Engineer: The surface this nanobody covers is a largely nonpolar patch of helices and loops on a YqcC family protein from Shewanella.

The target is: MPYTSVLLLLNELEHALHRAGLWHSVAPKPQALASTAPFCCDTMSFDAWLQFIFLPRFTALLESGQPLPAMALAPMAEHVWGQQVEFAELISVITRLDDAVNAA

The starting binder is: QVQLVESGGGLVQAGGSLRLSCAASGFTSTGSYDAWYRQAPGKEREWVAAIELVFDEMKYADSVKGRFTISRDNAKNTVYLQMNSLKPEDTAVYYCYVWYYNEYWGQGTQVTVSA

The two are predicted to dock like this:
């Protein structure tokens, strides 16, 4: 299977979000998804964007077998969580995910 | 030191074309989000187009859809805005915007579309 290591890291990302207490039970409204800001940052948190936009769309992309785009999620993760030691694991998973995608 | 330098603006007749460039320096990759904004005299700066890196997804304001195309050359660390079928209403200073750990703005390049 192409992208097996990336798929494992997506699973690790989901687990890391749960462990950090950042997994949401309610999805954003449809209009929040139409944001023009980076990572929809004006309408939802980065963790909500990861859960409701990134994970579903990127999983579908991996399953399609199409070439992966360049990826740089770590800059936003550092921006929102970089000053909080309790999110160091989450940032680490995201950084490793960026590295794996860009190496594929 | 991150810097964004726009070029390619100028004076053009309505119906004409221009290609704007935004060269980024001071970091090793393109940003996580690249965009163009514009500001006409006496108006607020408005969003024009963007590329979100993760999905390489291009988005456009309704006023420019079908006429403008945003693109990126990763080897040159440069973002482009191809502007076709220009209208006098497109007259503005165009600003490059990059998100990479923080937001960065270019100094702007003037585009003037004469009737």
């Amino acid at each position: 299977m192409p992208y097996t290591s990336v798929l494992l890291l997506l699973n690790e990302l989901e687990h890391a979000l749960h462990r950090a207490g950042l997994w949401h039970s309610v999805a954003p409204k449809p209009q929040a998804l139409a944001s023009t800001a980076p990572f929809c940052c004006d309408t939802m948190s980065f963790d909500a964007w990861l859960q409701f936009i990134f994970l579903p769309r990127f999983t579908a992309l991996l399953e399609s077998g199409q070439p992966l785009p360049a990826m740089a999620l770590a800059p936003m993760a550092e921006h929102v969580w970089g000053q909080q030691v309790e999110f160091a694991e989450l940032i680490s998973v995201i950084t490793r995910l960026d590295d794996a995608v860009n190496a594929a | 030191q991150v810097q964004l330098v726009e070029s390619g603006g100028g004076l053009v007749q309505a119906g004409g074309s221009l290609r704007l460039s935004c060269a980024a320096s001071g970091f090793t990759s393109t940003g996580s989000y690249d965009a163009w904004y514009r500001q006409a005299p006496g108006k607020e700066r408005e969003w024009v187009a963007a590329i979100e890196l993760v999905f390489d997804e291009m988005k456009y304001a309704d006023s420019v859809k079908g006429r403008f195309t945003i693109s990126r050359d990763n080897a040159k660390n440069t973002v482009y805005l191809q502007m076709n079928s220009l209208k006098p209403e497109d007259t503005a200073v165009y600003y490059c915007y990059v998100w990479y750990y923080n937001e960065y703005w270019g100094q702007g390049t003037q585009v003037t579309v004469s009737a």

Analyst: Numbering is sequential along each chain, not by an antibody scheme. The binder's CDR1 meets the target loop from T36 to F39, CDR2 lies against target F54, R57 and F58, and CDR3 reaches the target helix from P75 to H79. Every structure and outcome here is a prediction, not a lab measurement.

Engineer: Does W to F at position 99 bind more tightly or more loosely than the start?

Analyst: More tightly, as predicted, so this mutant becomes the incumbent. The smaller CDR3 ring gives up target P38 in this pose but keeps F39, M76 and H79. It may fit between them more comfortably.

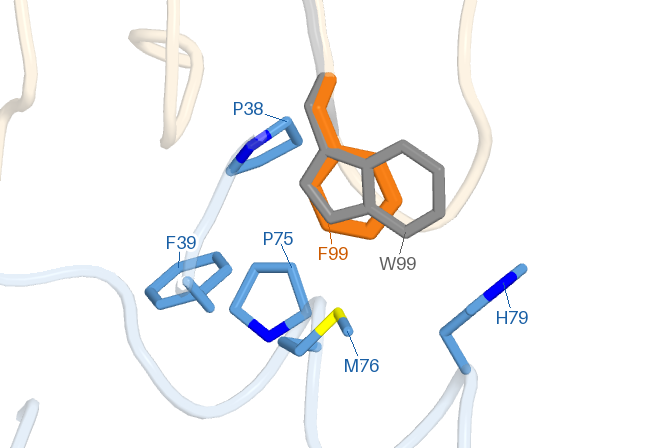
W to F at position 99 near target P38, F39, M76 and H79, with the old side chain gray, the new orange and the target blue. Dashes in these pictures mark polar contacts in a single prediction; some don't hold up in repeat predictions, and the text doesn't count them.

Engineer: Would E to Q at position 57 with F to E at position 99 outcompete the incumbent?

Analyst: No, it is predicted to lose heavily, and no reliable pose emerges. One substitution removes the charge paired with target R57, and the other puts a charge where a ring was packed. Either could be responsible.

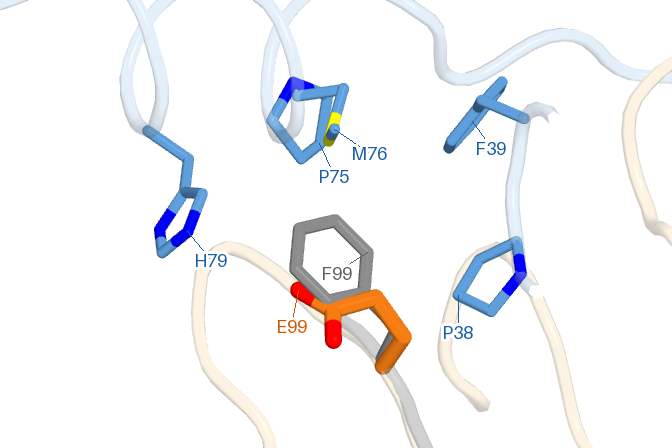
F to E at position 99, laid onto the earlier pose, near target P38, F39, M76 and H79.

Engineer: Is the binder worse after L to P at position 53?

Analyst: No, it is predicted to bind better, and the proline stays. This CDR2 residue trades packing on target A70, M71 and A72 for F39 and a backbone-to-backbone hydrogen bond with A72. Binder S32 loses its hold on F39 and A72. Proline restricts the backbone, which may hold the loop in a suitable shape.

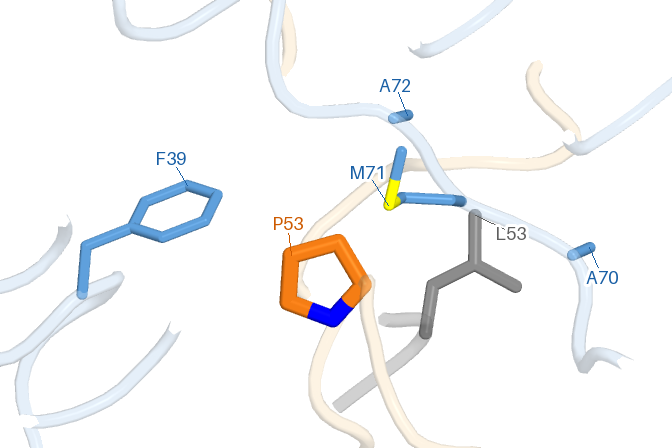
L to P at position 53 near target F39, A70, M71 and A72.

Engineer: Verdict on T to F at position 30?

Analyst: Detrimental, by prediction. The CDR1 threonine has no lasting contact, while the phenylalanine rests on target A70, so the contacts don't explain the setback.

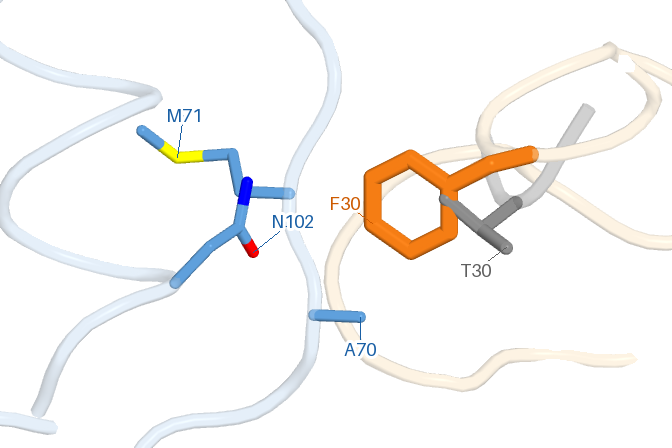
T to F at position 30 near target A70, M71 and N102.

Engineer: Tighter or looser with Y to H at position 33, Y to N at position 97 and Y to S at position 100?

Analyst: Much looser, in the prediction. Histidine keeps the hydrogen bond to the target's T36 backbone but loses A37. Asparagine lets go of target P38, and serine only grazes P75 and M76. Aromatic rings stack well on prolines, so the lost packing probably matters, though no single substitution can be blamed.

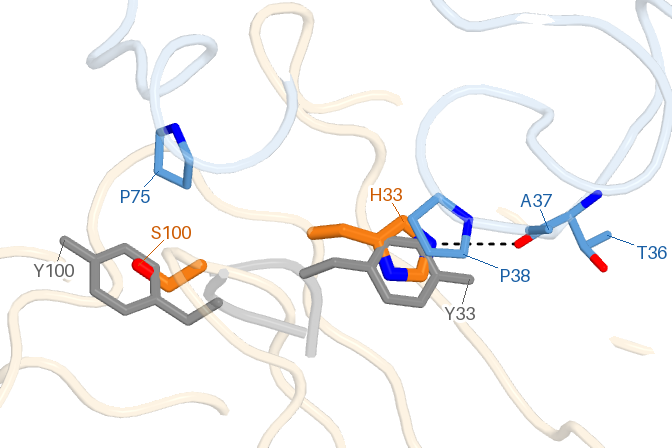
Y to H at position 33 and Y to S at position 100 near target T36, A37, P38 and P75.

Engineer: Would G to V at position 31 with F to I at position 99 beat the incumbent?

Analyst: No, it is expected to fall far behind, with no dependable pose. The glycine only brushes target A72, while the phenylalanine now contacts P38, P75, M76 and H79. Branched side chains might strain CDR1, fit the CDR3 site poorly, or both.

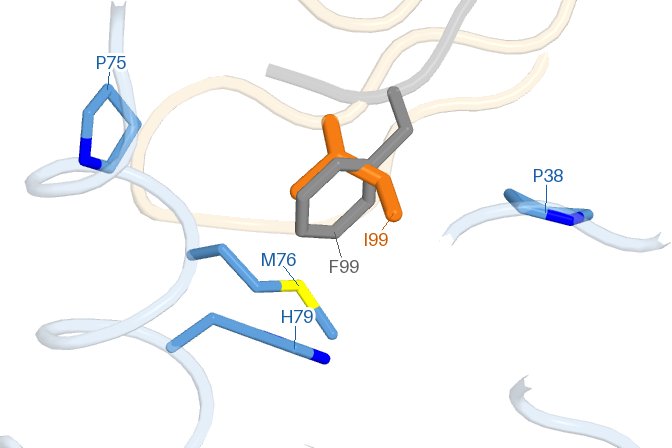
F to I at position 99 near target P38, P75, M76 and H79.

Engineer: Do S to L at position 32 and E to D at position 57 make a worse binder?

Analyst: No, a better one by prediction, and both carry forward. Leucine just reaches target A72, and aspartate keeps the salt bridge to target R57. Binder K59 gains a hydrogen bond to the target's L33 backbone, while binder P53 loses its bond to A72. The shorter acid may reseat CDR2, but the credit cannot be divided.

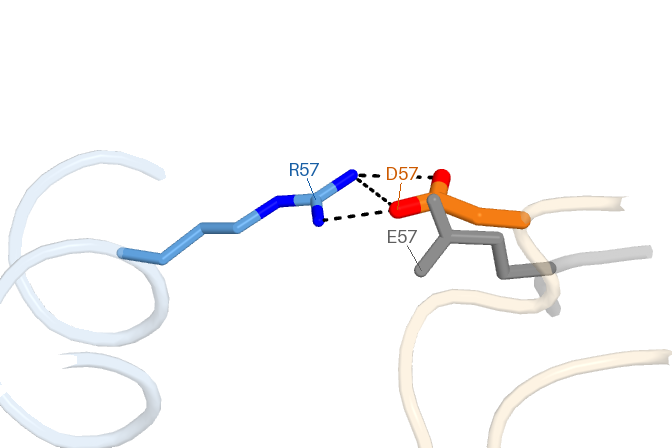
E to D at position 57 beside target R57.

Engineer: Verdict on L to R at position 32, Y to K at position 33 and Y to F at position 100?

Analyst: Predicted to be strongly detrimental, with no trustworthy pose. Two positive charges enter CDR1, one replacing the ring that covers target A37 and P38. That seems more disruptive than losing a hydroxyl by target P75, but this mutant cannot separate them.

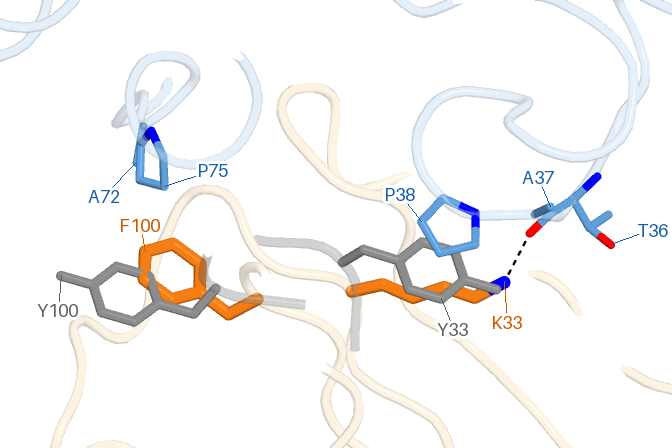
Y to K at position 33 and Y to F at position 100 near target T36, A37, P38, A72 and P75.

Engineer: Does P to V at position 53 tighten or loosen binding?

Analyst: It is predicted to loosen it greatly, leaving no convincing pose. Valine is nonpolar and similar in size, so proline probably offers more than a greasy contact with target F39, perhaps its ring shape or backbone restraint.

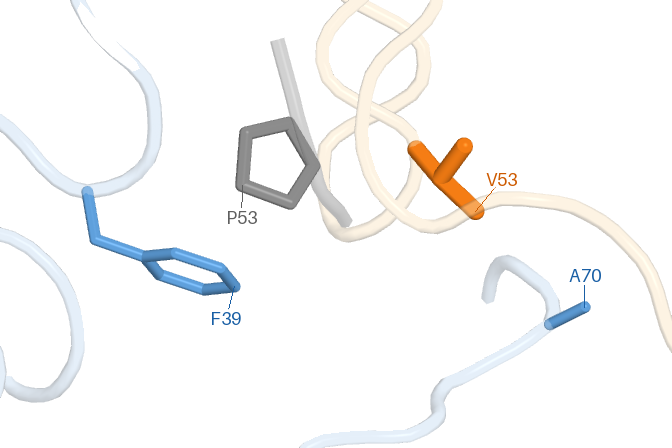
P to V at position 53 near target F39 and A70.

Engineer: Could Y to M at position 33 outcompete the incumbent?

Analyst: No, it is predicted to lose by a wide margin. Methionine still packs against target A37 and P38, but the hydrogen bond to the T36 backbone goes. The site seems to favor tyrosine's combination of a broad ring and a hydrogen-bond donor.

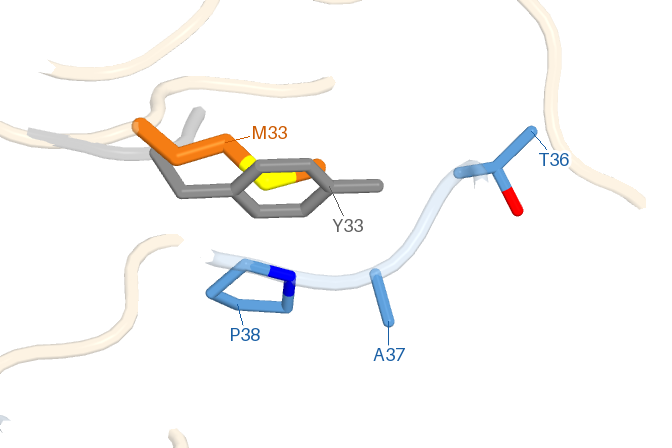
Y to M at position 33 near target T36, A37 and P38.

Engineer: Is binding worse with D to N at position 57 and Y to F at position 97?

Analyst: Yes, far worse as modelled. Neutral asparagine forms no salt bridge and hardly reaches target R57, while phenylalanine still sits on target P38. The lost charge is the likelier cause, though the missing hydroxyl could also matter.

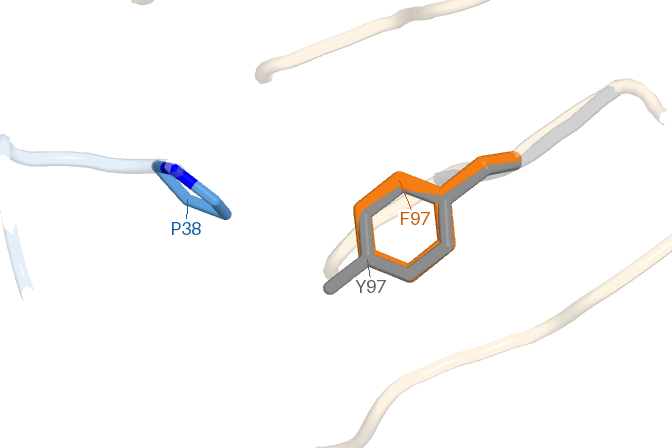
Y to F at position 97 beside target P38.

Engineer: Verdict on S to I at position 29, T to A at position 30 and D to G at position 56?

Analyst: Beneficial, by prediction, and all three join the incumbent. Binder positions 29 and 56 make no steady contact before or after, and position 30 eases away from target A70. The contacts don't account for the gain, which may come from loop shape.

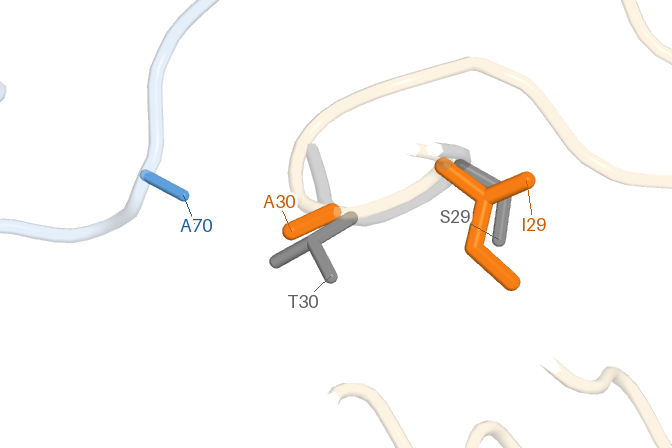
T to A at position 30 and S to I at position 29 near target A70.

Engineer: Tighter or looser after L to R at position 32, P to G at position 53 and N to F at position 102?

Analyst: Far looser, as computed. Arginine packs against target A72, but glycine abandons F39, and position 102 loses its faint contact with H79. Binder K59 and Y97 also come away from the target. A more flexible CDR2 is one possible cause among several.

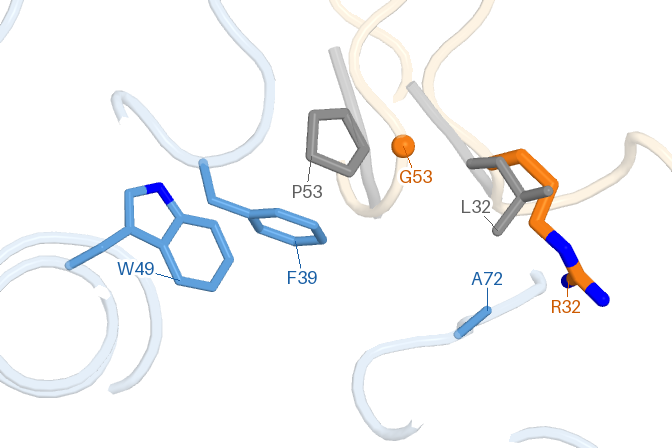
P to G at position 53 and L to R at position 32 near target F39, W49 and A72.

Engineer: Would F to I at position 99, on its own, outcompete the incumbent?

Analyst: No, it is predicted to trail badly. Isoleucine keeps target M76 and H79 but loses P38. Binder Y97 also leaves P38, and binder K59 loses its hydrogen bond. Being nonpolar seems insufficient here, and a flat ring probably spans the site better.

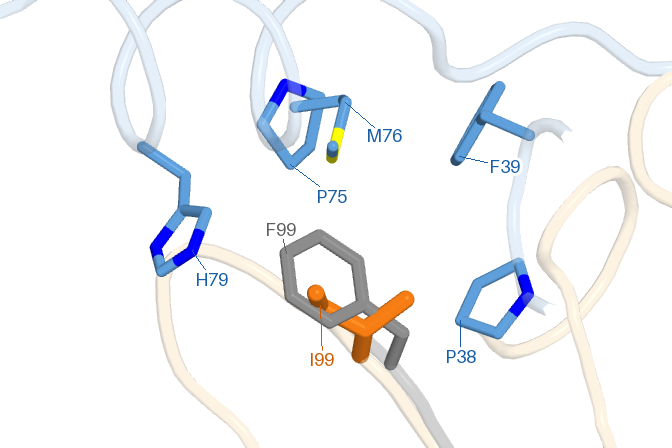
F to I at position 99 near target P38, F39, P75, M76 and H79.

Engineer: Is the binder worse after G to F at position 31?

Analyst: Yes, it is predicted to bind worse. The ring settles against target P69 and A70, where glycine makes only a glancing contact with A70. Added packing doesn't explain a loss, so CDR1 may depend on glycine's backbone freedom.

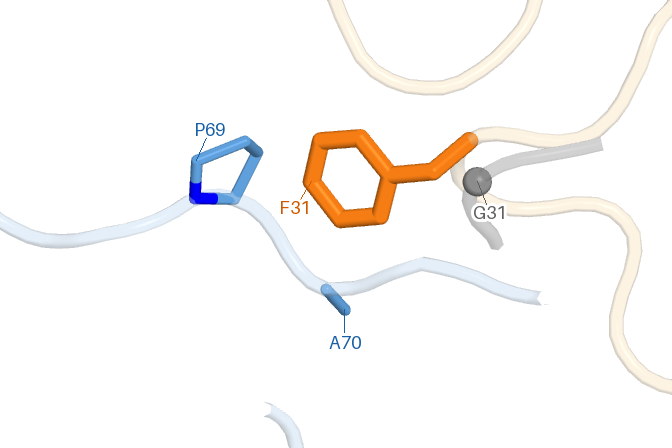
G to F at position 31 near target P69 and A70.

Engineer: Verdict on L to Y at position 32, F to Q at position 99 and Y to W at position 101?

Analyst: Severely detrimental, in the prediction. Tyrosine rests on target A72, but glutamine keeps only P38. Tryptophan merely skims target P75 and H79, losing the E78 contact and the backbone hydrogen bond to H79. Binder Y97 and Y100 detach too, suggesting that CDR3 is unseated as a whole.

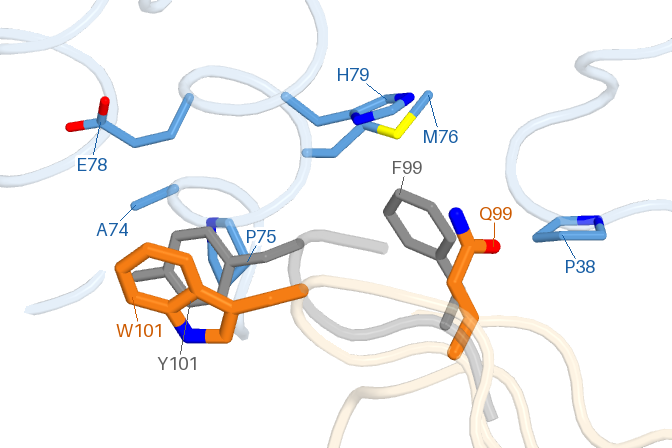
F to Q at position 99 and Y to W at position 101 near target P38, P75, M76, E78 and H79.

Engineer: Do G to Q at position 31 and D to W at position 57 bind more tightly or more loosely?

Analyst: Much more loosely, as modelled. Glutamine adds contacts with target A70, M71 and A72, and tryptophan lies against target R57 without a salt bridge. The new packing apparently cannot make up for losing the charge, the glycine, or both.

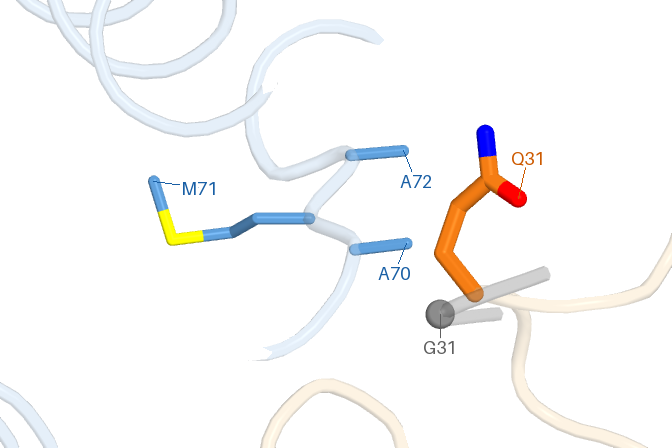
G to Q at position 31 near target A70, M71 and A72.

Engineer: Would Y to A at position 33, V to A at position 54 and F to L at position 55 outcompete the incumbent?

Analyst: No, a heavy defeat is predicted. Position 33 keeps only target P38 and loses its hydrogen bond. In CDR2, position 54 loses target F58, and position 55 loses target F54. All three side chains shrink, probably leaving nonpolar surface poorly covered, though their shares are unknown.

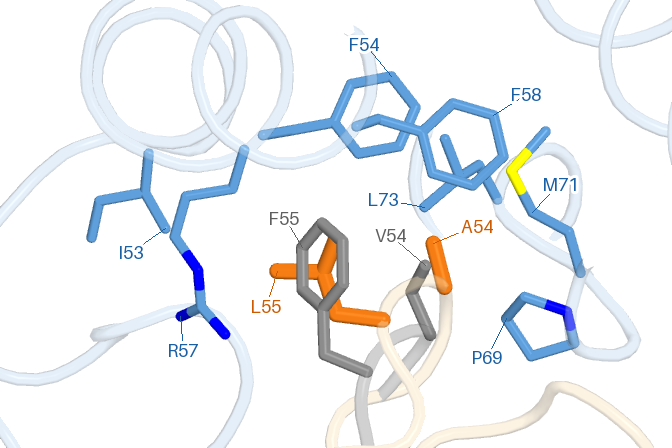
V to A at position 54 and F to L at position 55 near target F54, R57, F58, M71 and L73.

Engineer: Which design comes out best overall?

Analyst: The incumbent with I29, A30, L32, P53, G56, D57 and F99. It has a confidently modelled interface and is predicted to bind far better than the start.

Its sequence is: QVQLVESGGGLVQAGGSLRLSCAASGFTIAGLYDAWYRQAPGKEREWVAAIEPVFGDMKYADSVKGRFTISRDNAKNTVYLQMNSLKPEDTAVYYCYVFYYNEYWGQGTQVTVSA

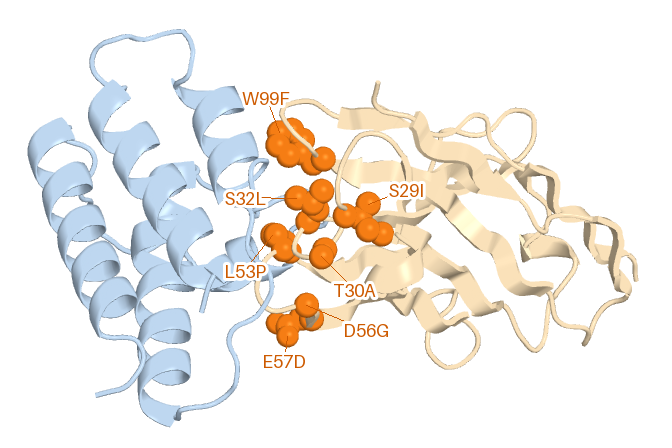
The final complex, with the target pale blue, the binder pale orange and side chains that differ from the start as orange spheres.

Engineer: What does this target want from a binder?

Analyst: The predictions favor aromatic rings over its prolines and the nearby helix. Binder Y33 covers target A37 and P38 and bonds to the T36 backbone, while binder F99 spans P38, M76 and H79. Binder Y97, Y100 and Y101 add packing on target P38 and P75, though they change only in combinations.

In CDR2, the predictions favor proline at 53 against target F39. With less certainty, they favor nonpolar bulk at 54 and 55 against target F54 and F58, and an acid at 57 facing target R57.

They disfavor nonaromatic residues at binder position 99, replacing Y33 or P53, and removing that acid. They also disfavor large rings at 30 and 31, where extra contact with the target comes with weaker predicted binding.